# Mutating an antibody Fv against a putative bacterial monooxygenase

The target was a putative antibiotic biosynthesis monooxygenase from bacteria. Its site lay mainly on two helical stretches, one rich in charged side chains and the other carrying a hydrophobic patch edged by polar residues.

Target sequence: MPDDSEPMSGYNGGYVDTKILVTLNMIVRPERRSDLLGAMRGILEPSRVERGCLSYRLYQEVQDENAFVLLEEWKTQKDLESHIRTDNQRQLLAIMDLLSEQYEVKFNTVSHTSGMELIENVLKRVGPR

Starting antibody Fv: VH: QVQLVQSGAEVKKPGSSVKVSCKASGYSSTIKYLSWVRQAPGQGLEYLGIIFPEFGFANYNEKFKGRVTITADKSTSTAYMELSSLRSEDTAVYYCARLPLFKKKEDKLPDVWGQGTMVTVSS VL: DVVMTQSPLSLPVTLGQPASISCRSSQSLDKGKGSSYLYWFQQRPGQSPRRLIYKASNRASGVPDRFSGSGSGTDFTLKISRVEAEDVGVYYCMQDSLFSVTFGQGTKLEIK

Folding the sequences together gives this model.
């Protein structure tokens, strides 16, 4: 995106106006899967309506029904930090610790986002040169 | 071996509050979570709630209409249960317990119960 | 809320005879792969409770083999094959459905 050509002064891991992508990977015990899905029902919608929440979605692995990804997008670091202090986030942490055999959370500062134009440009380079 | 030691018996008037403590001691005194259960004289067990000190999260049985507050002090390995607006029907023995209910490997661990704290509410 | 109903509430038994306690839940406790998060506790006179059975049918460590649990769905049973004097006390079933824990009313086992 050409409008991202001037990063914020004092770049330091994606401050101010930099989107944060959060991935939470979980492997749950089969007998606790329904408990996870039930508990998440009360967390997803309240989180989606928080200030700065661009996306908050739980996905299930097609080939492993016990593997889940919670994918979150936050408009700014400050919005993410406000979310982390909520009771819903604290409940999520307890759920992860209780029900998951494994989990891993990553916080990713997004420096640039491309759409379909990336694919189109790559295909042009192979075709025209 | 973990042990849970509770504070002593209390006599309270209706409308007041009581705060029961539960201290973990032994090999692993760090409390990951702790439940509270009460038992009125001659009655069965009733669940009050659970606390996860690491996450600052507590969950309560809704029957207590927000009268129960469960807290913990990680530095002293002590949990607290406070019940406010006491009524005569709150007369009970209050237990703290570490119940291995949630994780697969904790299913095999022995449950640990405090000795109980008698709370008597009378005018 | 899941309601747990025990029967009988009082169980006089002759020493050496079998005993059976029923527990019924208002909702299925099945969790898949045959697992049910149903537990049995024993409370001897003057003592704190202790767990006997976890996940409907598994004996906790140190529990004598005369105790057994069975059942699935909404119907569960604790059996004592030969009652001994130290088995006197109150027995509770309990269900766990994550942040919602409920106990049955208890069954008082007495020696006739």
């Amino acid at each position: 995106m050409p409008d991202d050509s001037e990063p914020m002064s004092g770049y330091n891991g994606g401050y101010v106006d930099t989107k944060i992508l959060v991935t939470l990977n979980m492997i749950v015990r089969p007998e606790r899967r329904s408990d996870l899905l039930g508990a998440m029902r009360g967390i997803l919608e309240p989180s989606r309506v928080e200030r700065g929440c661009l996306s908050y979605r739980l996905y299930q692995e097609v080939q492993d029904e016990n593997a889940f990804v919670l994918l979150e997008e936050w408009k700014t670091q400050k919005d993410l930090e406000s979310h982390i202090r909520t009771d819903n986030q604290r409940q999520l942490l307890a759920i992860m610790d209780l029900l998951s055999e494994q989990y891993e959370v990553k916080f990713n500062t997004v420096s640039h986002t491309s759409g379909m134009e990336l694919i189109e440009n790559v295909l042009k380079r192979v075709g025209p040169r | 071996q973990v042990q849970l030691v509770q504070s002593g018996a209390e006599v309270k008037k209706p409308g007041s509050s009581v705060k029961v403590s539960c201290k973990a001691s032994g090999y692993s005194s760090t409390i990951k979570y702790l439940s509270w259960v009460r038992q009125a004289p001659g009655q069965g067990l009733e669940y009050l709630g659970i606390i996860f000190p690491e996450f600052g999260f507590a969950n309560y049985n809704e029957k207590f209409k927000g009268r129960v507050t469960i807290t913990a002090d990680k530095s002293t390995s002590t949990a607290y249960m406070e019940l406010s607006s006491l009524r005569s029907e709150d007369t009970a023995v209050y237990y703290c317990a570490r119940l291995p209910l949630f994780k697969k490997k904790e299913d095999k661990l022995p449950d640990v119960w405090g000795q109980g704290t008698m709370v008597t509410v009378s005018s | 809320d899941v309601v747990m109903t025990q029967s009988p509430l009082s169980l006089p038994v002759t020493l050496g005879q079998p005993a059976s306690i029923s527990c019924r839940s208002s909702q299925s406790l099945d969790k898949g792969k045959g697992s049910s998060y149903l537990y049995w506790f024993q409370q001897r006179p003057g003592q704190s409770p202790r767990r006997l059975i976890y996940k409907a049918s598994n004996r906790a460590s140190g529990v004598p083999d005369r105790f057994s649990g069975s059942g699935s769905g909404t119907d569960f049973t604790l059996k004592i094959s030969r009652v001994e004097a130290e088995d006197v006390g109150v027995y509770y079933c309990m269900q766990d459905s994550l942040f919602s824990v409920t106990f049955g009313q208890g069954t008082k086992l007495e020696i006739k």

All structures and outcomes described here were computed, and none was measured in an experiment. Binder residues are marked heavy or light and numbered sequentially along each chain, rather than by an antibody scheme; unmarked residues belong to the target. Each round mutated the current lead, the best design up to that point.

## Round 1: heavy K104P

Heavy K104, in CDR-H3, rested against target R29. With proline there, the binder was predicted to hold more tightly, and it became the current lead. Proline kept the R29 contact, although heavy Y33 lost its touch on L98. Stiffening the loop or removing a positive charge beside an arginine may have helped.

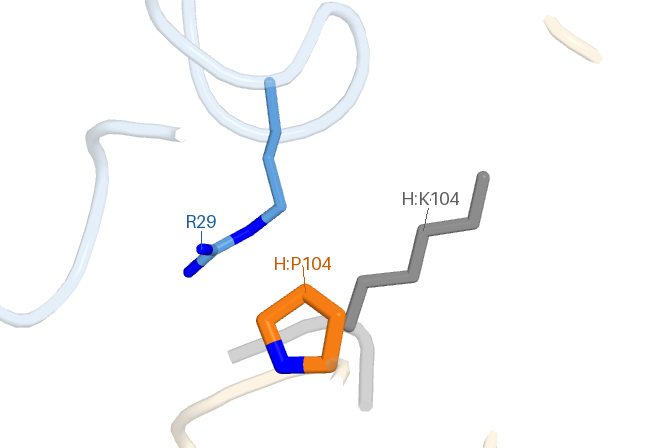
Heavy K104P is shown beside target R29, with the old side chain gray, the new one orange and the target blue. The close-ups each come from a single predicted structure, whose polar contacts are dashed; the text follows the consensus of the predictions, so the two can differ.

## Round 2: heavy F52W + F55W

In CDR-H2, heavy F52 touched A94 and L98, while heavy F55 lay against L93, A94 and D97. The double tryptophan variant showed a computed loss in affinity and was dropped. Heavy W52 added a hydrogen bond to D97, but heavy W55 lost A94 and D97. Two larger rings may have fitted the helix less well.

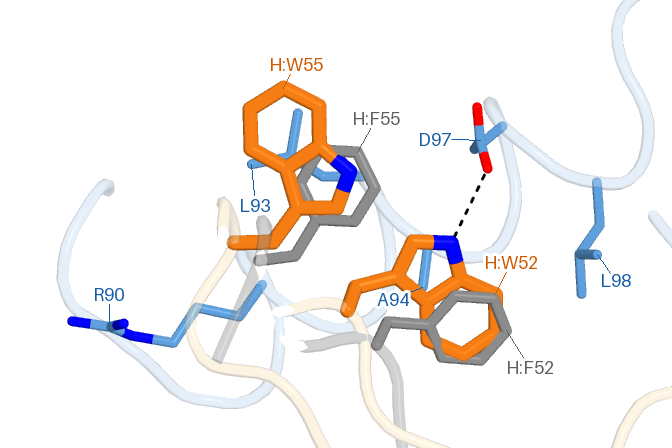
Heavy F52W + F55W is shown with target R90, L93, A94, D97 and L98.

## Round 3: heavy F55Y + light K31R + light G32E

Heavy F55 covered L93, A94 and D97. In CDR-L1, light K31 touched E31 and paired with D35, while light G32 had no steady partner. Predicted affinity increased, and all three mutations were kept.

Heavy Y55 preserved the ring's packing and added a hydrogen bond to D97. Light R31 retained the D35 salt bridge, and light E32 reached P30 and formed a salt bridge with R33. Either new polar interaction could have contributed, but their effects were not separated.

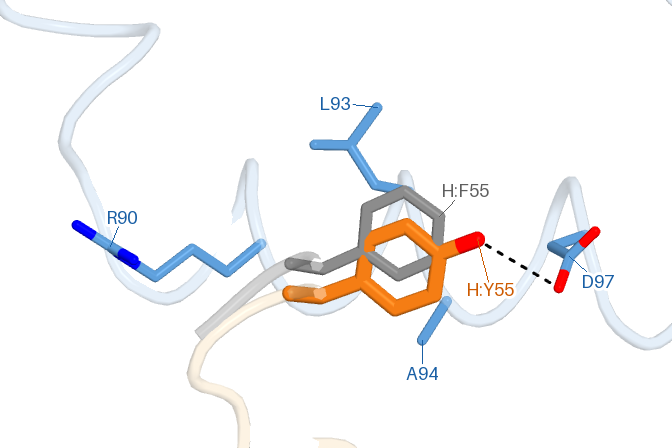
Heavy F55Y is shown with target R90, L93, A94 and D97.

## Round 4: heavy K103R + light E32G

Heavy K103, in CDR-H3, engaged both the carboxylate and backbone of D97 and touched L98; light E32 met P30 and R33. The variant was modelled as a looser binder and set aside. Arginine kept only the D97 salt bridge, and glycine gave up both partners, so either mutation could have been costly.

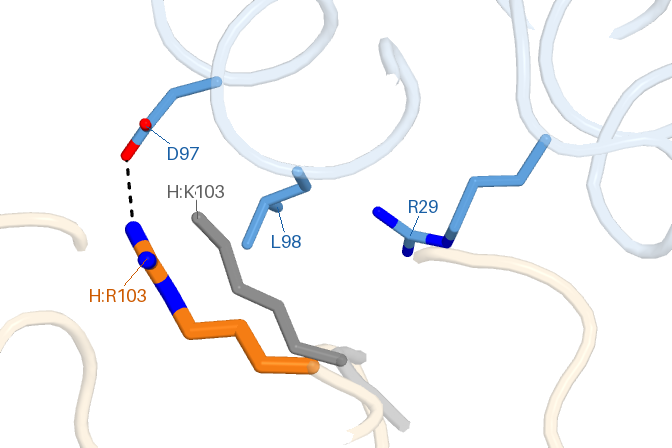
Heavy K103R is shown with target R29, D97 and L98.

## Round 5: light R31Y

Light R31 lay against E31 and paired with D35, despite the nearby positive charge of target R32. Tyrosine brought a large predicted loss in affinity and was not retained. It only grazed E31, S34 and D35, and the backbone hydrogen bond from heavy F102 to R29 also disappeared. This acidic spot apparently favored a positive side chain.

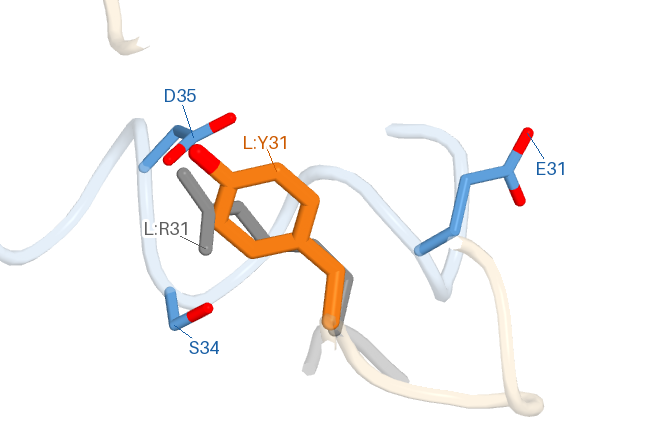
Light R31Y is shown with target E31, S34 and D35.

## Round 6: heavy Y33F + heavy F52Y + light Y37S

Heavy Y33, in CDR-H1, had no steady contact in the current lead, whereas heavy F52 touched L98 and light Y37, in CDR-L1, touched R32. Computed affinity decreased sharply, and the lead stood. The complex could not be modelled reliably, so no contacts could explain the result.

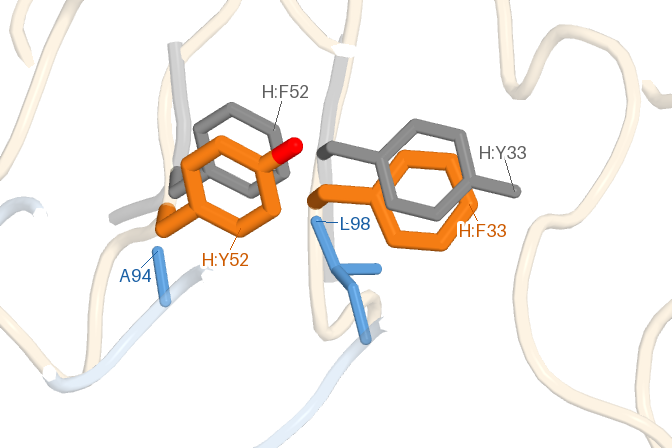
Heavy Y33F + F52Y is shown with target A94 and L98.

## Round 7: heavy F102P + K103R

Both CDR-H3 residues touched L98; heavy F102 also made a backbone hydrogen bond to R29, and heavy K103 held D97. Binding was predicted to be looser, and the pair was discarded. Proline made a backbone hydrogen bond to R32 instead, while arginine still held D97. Both lost L98, which heavy L101 picked up, and light D96 lost its salt bridge with R32. The cost could not be assigned to either mutation from this round.

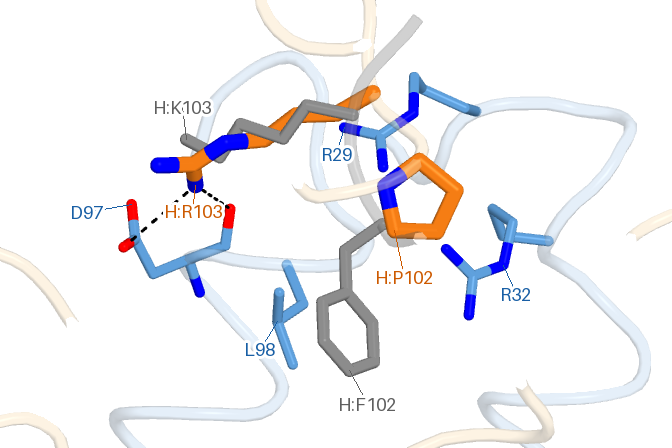
Heavy F102P + K103R is shown with target R29, R32, D97 and L98.

## Round 8: heavy G56D + light K33G

Heavy G56, in CDR-H2, scarcely reached R90, and light K33, in CDR-L1, rested on P30. The variant showed a computed gain in affinity and became the current lead. Heavy D56 formed a salt bridge with R90, while light G33 made no lasting contact. The new charge pair was a plausible cause, though the glycine may also have mattered.

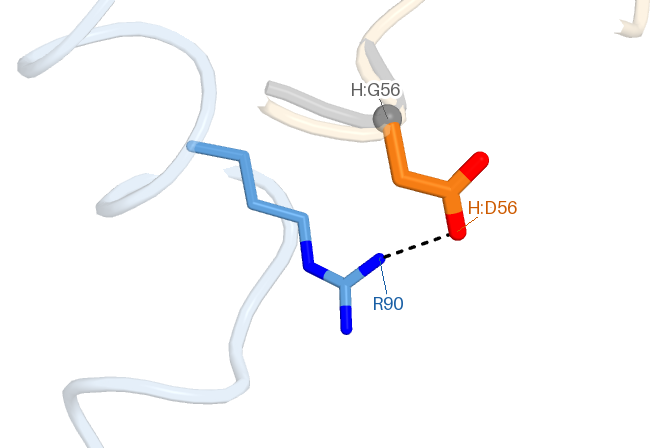
Heavy G56D is shown with target R90.

## Round 9: light S35V

Light S35, in CDR-L1, only brushed E31. Predicted affinity was maintained with valine, so the lead kept serine. Valine packed against E31 and light Y37 gained a hydrogen bond to R32, but a small nonpolar group beside a glutamate presumably offered little net benefit.

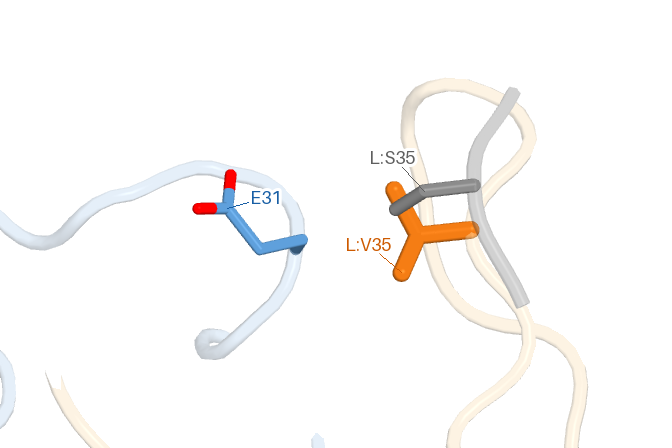
Light S35V is shown with target E31.

## Round 10: light R31G + Y37F

Light R31 supplied the salt bridge to D35, and light Y37 lay against E31 and R32. The variant was predicted to bind far more loosely and was dropped. Phenylalanine preserved the ring's contacts, whereas glycine lost D35 and hardly met E31. The missing bridge was a likely cause, although a role for the tyrosine hydroxyl was not excluded.

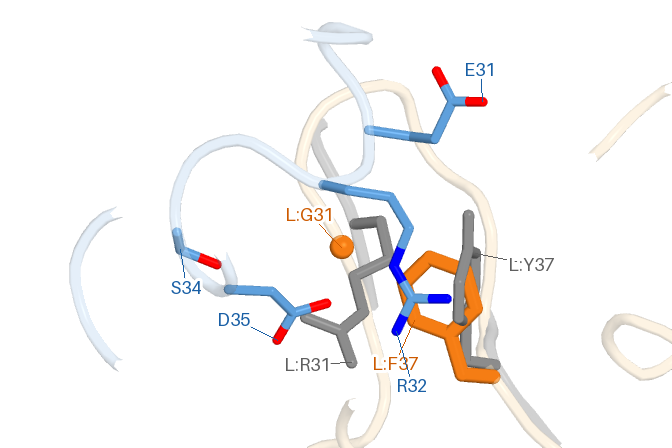
Light R31G + Y37F is shown with target E31, R32, S34 and D35.

## Round 11: heavy F57Q + F102Q

Heavy F57, in CDR-H2, covered R90, Q91 and A94, while heavy F102 packed against L98. The glutamines gave a large computed loss in affinity and were not kept. Heavy Q57 gained a hydrogen bond to Q91 but lost A94; heavy Q102 kept the backbone bond to R29 but lost L98. Polar side chains probably covered the hydrophobic patch poorly.

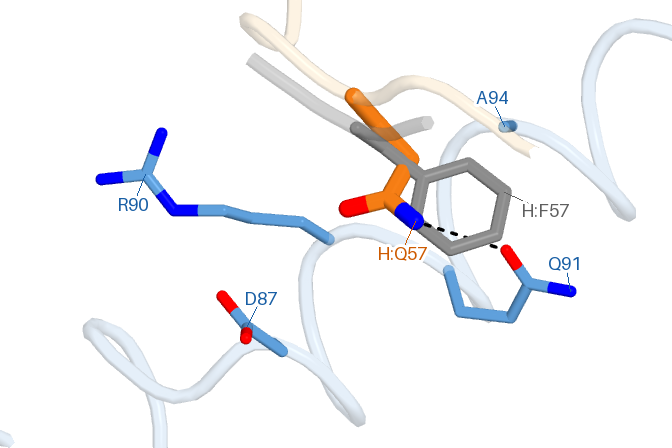
Heavy F57Q is shown with target D87, R90, Q91 and A94.

## Round 12: heavy D56G + light S97L

Heavy D56 paired with R90, and light S97, in CDR-L3, skimmed D35. Modelled affinity decreased, leaving the lead unchanged. Glycine surrendered the salt bridge, and leucine found no steady partner. Together with round 8, this suggested that the R90 pairing was useful, although neither round isolated it.

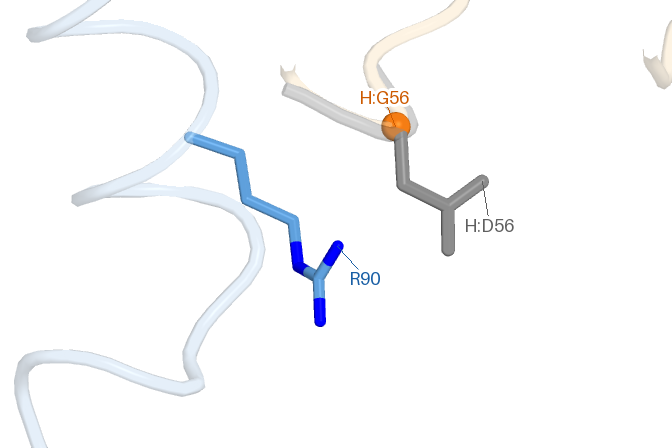
Heavy D56G is shown with target R90.

## Round 13: heavy F102Y + light R31G + light D96S

Heavy F102 contacted R29 and L98, light R31 paired with D35, and light D96, in CDR-L3, paired with R32. The variant was expected to bind more loosely and was set aside. Tyrosine kept the phenylalanine's contacts, but both salt bridges vanished, probably accounting for the decline. The loss was smaller than in round 10, which shared light R31G; new packing of light L98 on I95 and light F99 on A94 may have softened it.

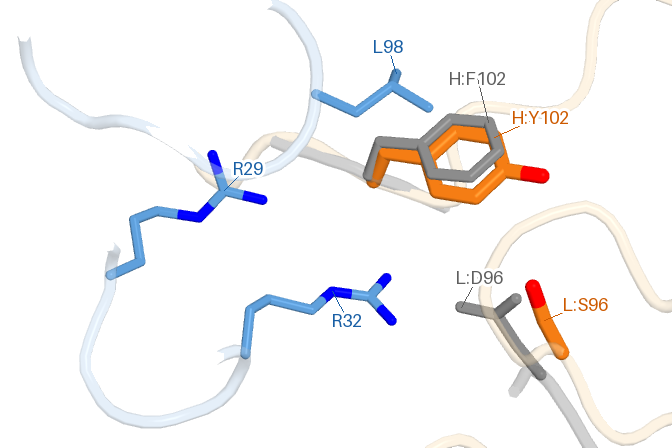
Heavy F102Y + light D96S is shown with target R29, R32 and L98.

## Round 14: heavy F57Y

Heavy F57 lay across R90, Q91 and A94. Tyrosine produced essentially no change in predicted affinity, and the lead stayed as it was. The new ring kept R90 and Q91 but not A94, suggesting that this last contact was dispensable.

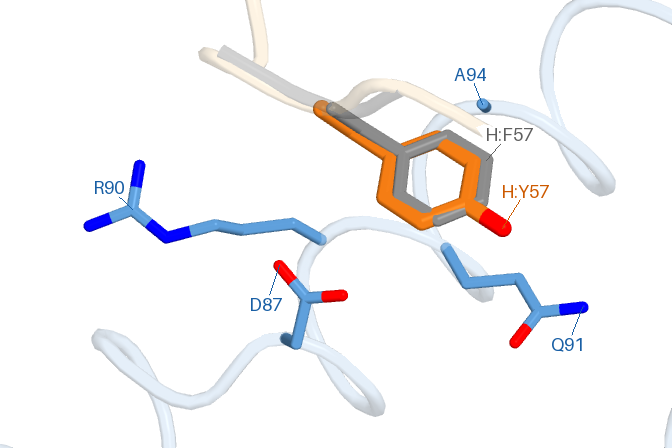
Heavy F57Y is shown with target D87, R90, Q91 and A94.

## Round 15: heavy F102P

Heavy F102 touched L98 and bonded through its backbone to R29. Computed affinity was maintained with proline, which was not adopted. As in round 7, the backbone bond moved to R32, heavy L101 took over L98, and light D96 lost its salt bridge. Light Y37 and light K55 also gained polar contacts with E31, so gains may have balanced losses. The result pointed to heavy K103R as the liability in round 7, although the lead had since changed.

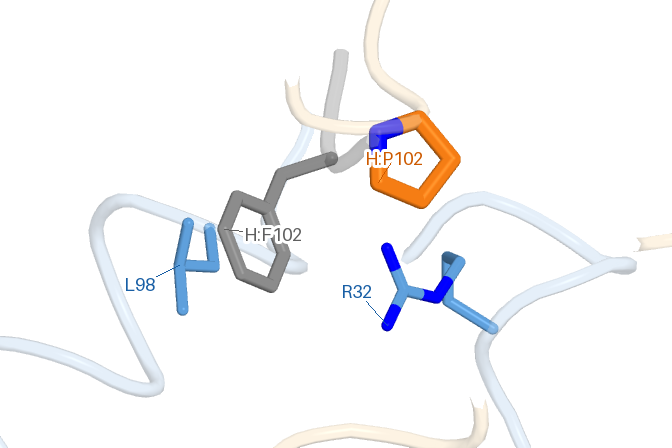
Heavy F102P is shown with target R32 and L98.

## Round 16: heavy F57Y + light D96E

Heavy F57 contacted R90, Q91 and A94, and light D96 formed a salt bridge with R32. The variant was predicted to bind more tightly and became the current lead. Tyrosine again kept R90 and Q91. Glutamate preserved the R32 bridge despite approaching the like charge of D35, while light S97 gained a hydrogen bond to D35 and light F99 lost L98. Because heavy F57Y alone had been neutral, the longer acid probably supplied the gain, by itself or in concert with the tyrosine.

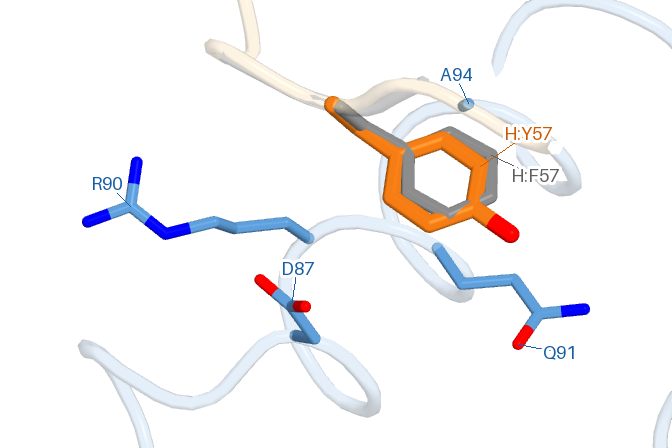
Heavy F57Y is shown beside target D87, R90, Q91 and A94.

## Round 17: heavy Y33I + heavy D56W + light R31W

In this lead, heavy Y33 touched L98, heavy D56 paired with R90, and light R31 held D35 and the backbone of E31. The variant showed a large computed loss in affinity and was discarded. Isoleucine lost L98, and the tryptophans packed against the former partners without replacing the salt bridges. Heavy Y55 and heavy L101 also lost hydrogen bonds. Bulk was apparently a poor substitute for complementary charge.

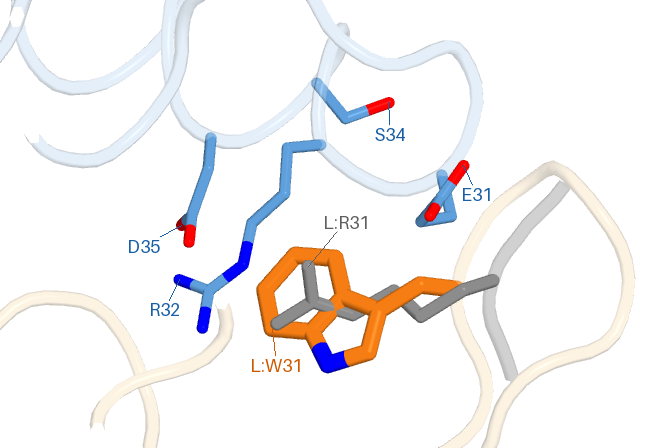
Light R31W is shown with target E31, R32, S34 and D35.

## The resulting design and the target's preferences

The best design came from round 16 and was predicted to bind far better than the start. It carried heavy F55Y + G56D + F57Y + K104P and light K31R + G32E + K33G + D96E.

Final sequence: VH: QVQLVQSGAEVKKPGSSVKVSCKASGYSSTIKYLSWVRQAPGQGLEYLGIIFPEYDYANYNEKFKGRVTITADKSTSTAYMELSSLRSEDTAVYYCARLPLFKPKEDKLPDVWGQGTMVTVSS VL: DVVMTQSPLSLPVTLGQPASISCRSSQSLDREGGSSYLYWFQQRPGQSPRRLIYKASNRASGVPDRFSGSGSGTDFTLKISRVEAEDVGVYYCMQESLFSVTFGQGTKLEIK

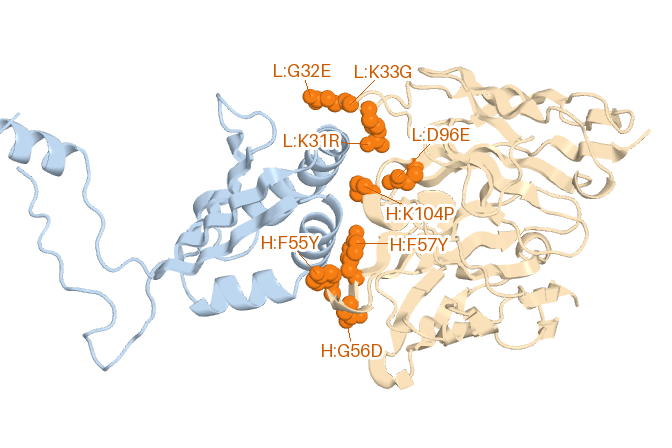
The whole final complex is shown with the target pale blue, the binder pale orange and side chains that differ from the start as orange spheres.

The predictions favored matching the site's charges: arginine at light 31 for D35, glutamates at light 32 and light 96 for R33 and R32 respectively, aspartate at heavy 56 for R90, and lysine at heavy 103 for D97. Beside R29, they preferred proline to lysine at heavy 104. Along the helix from R90 to L98, they favored phenylalanine at heavy 52, a hydrogen-bonding tyrosine at heavy 55 and either ring at heavy 57. Heavy 102 accepted phenylalanine, or proline when its neighbor covered L98.

The predictions argued most consistently against replacing light R31 with an uncharged residue. They also disfavored variants with arginine at heavy 103, paired tryptophans at heavy 52 and 55, paired glutamines at heavy 57 and 102, or replacements for heavy Y33 and light Y37. Most of these preferences came from combined mutations, so the overall pattern was firmer than any single assignment: aromatic cover for the hydrophobic patch, with complementary charges around it.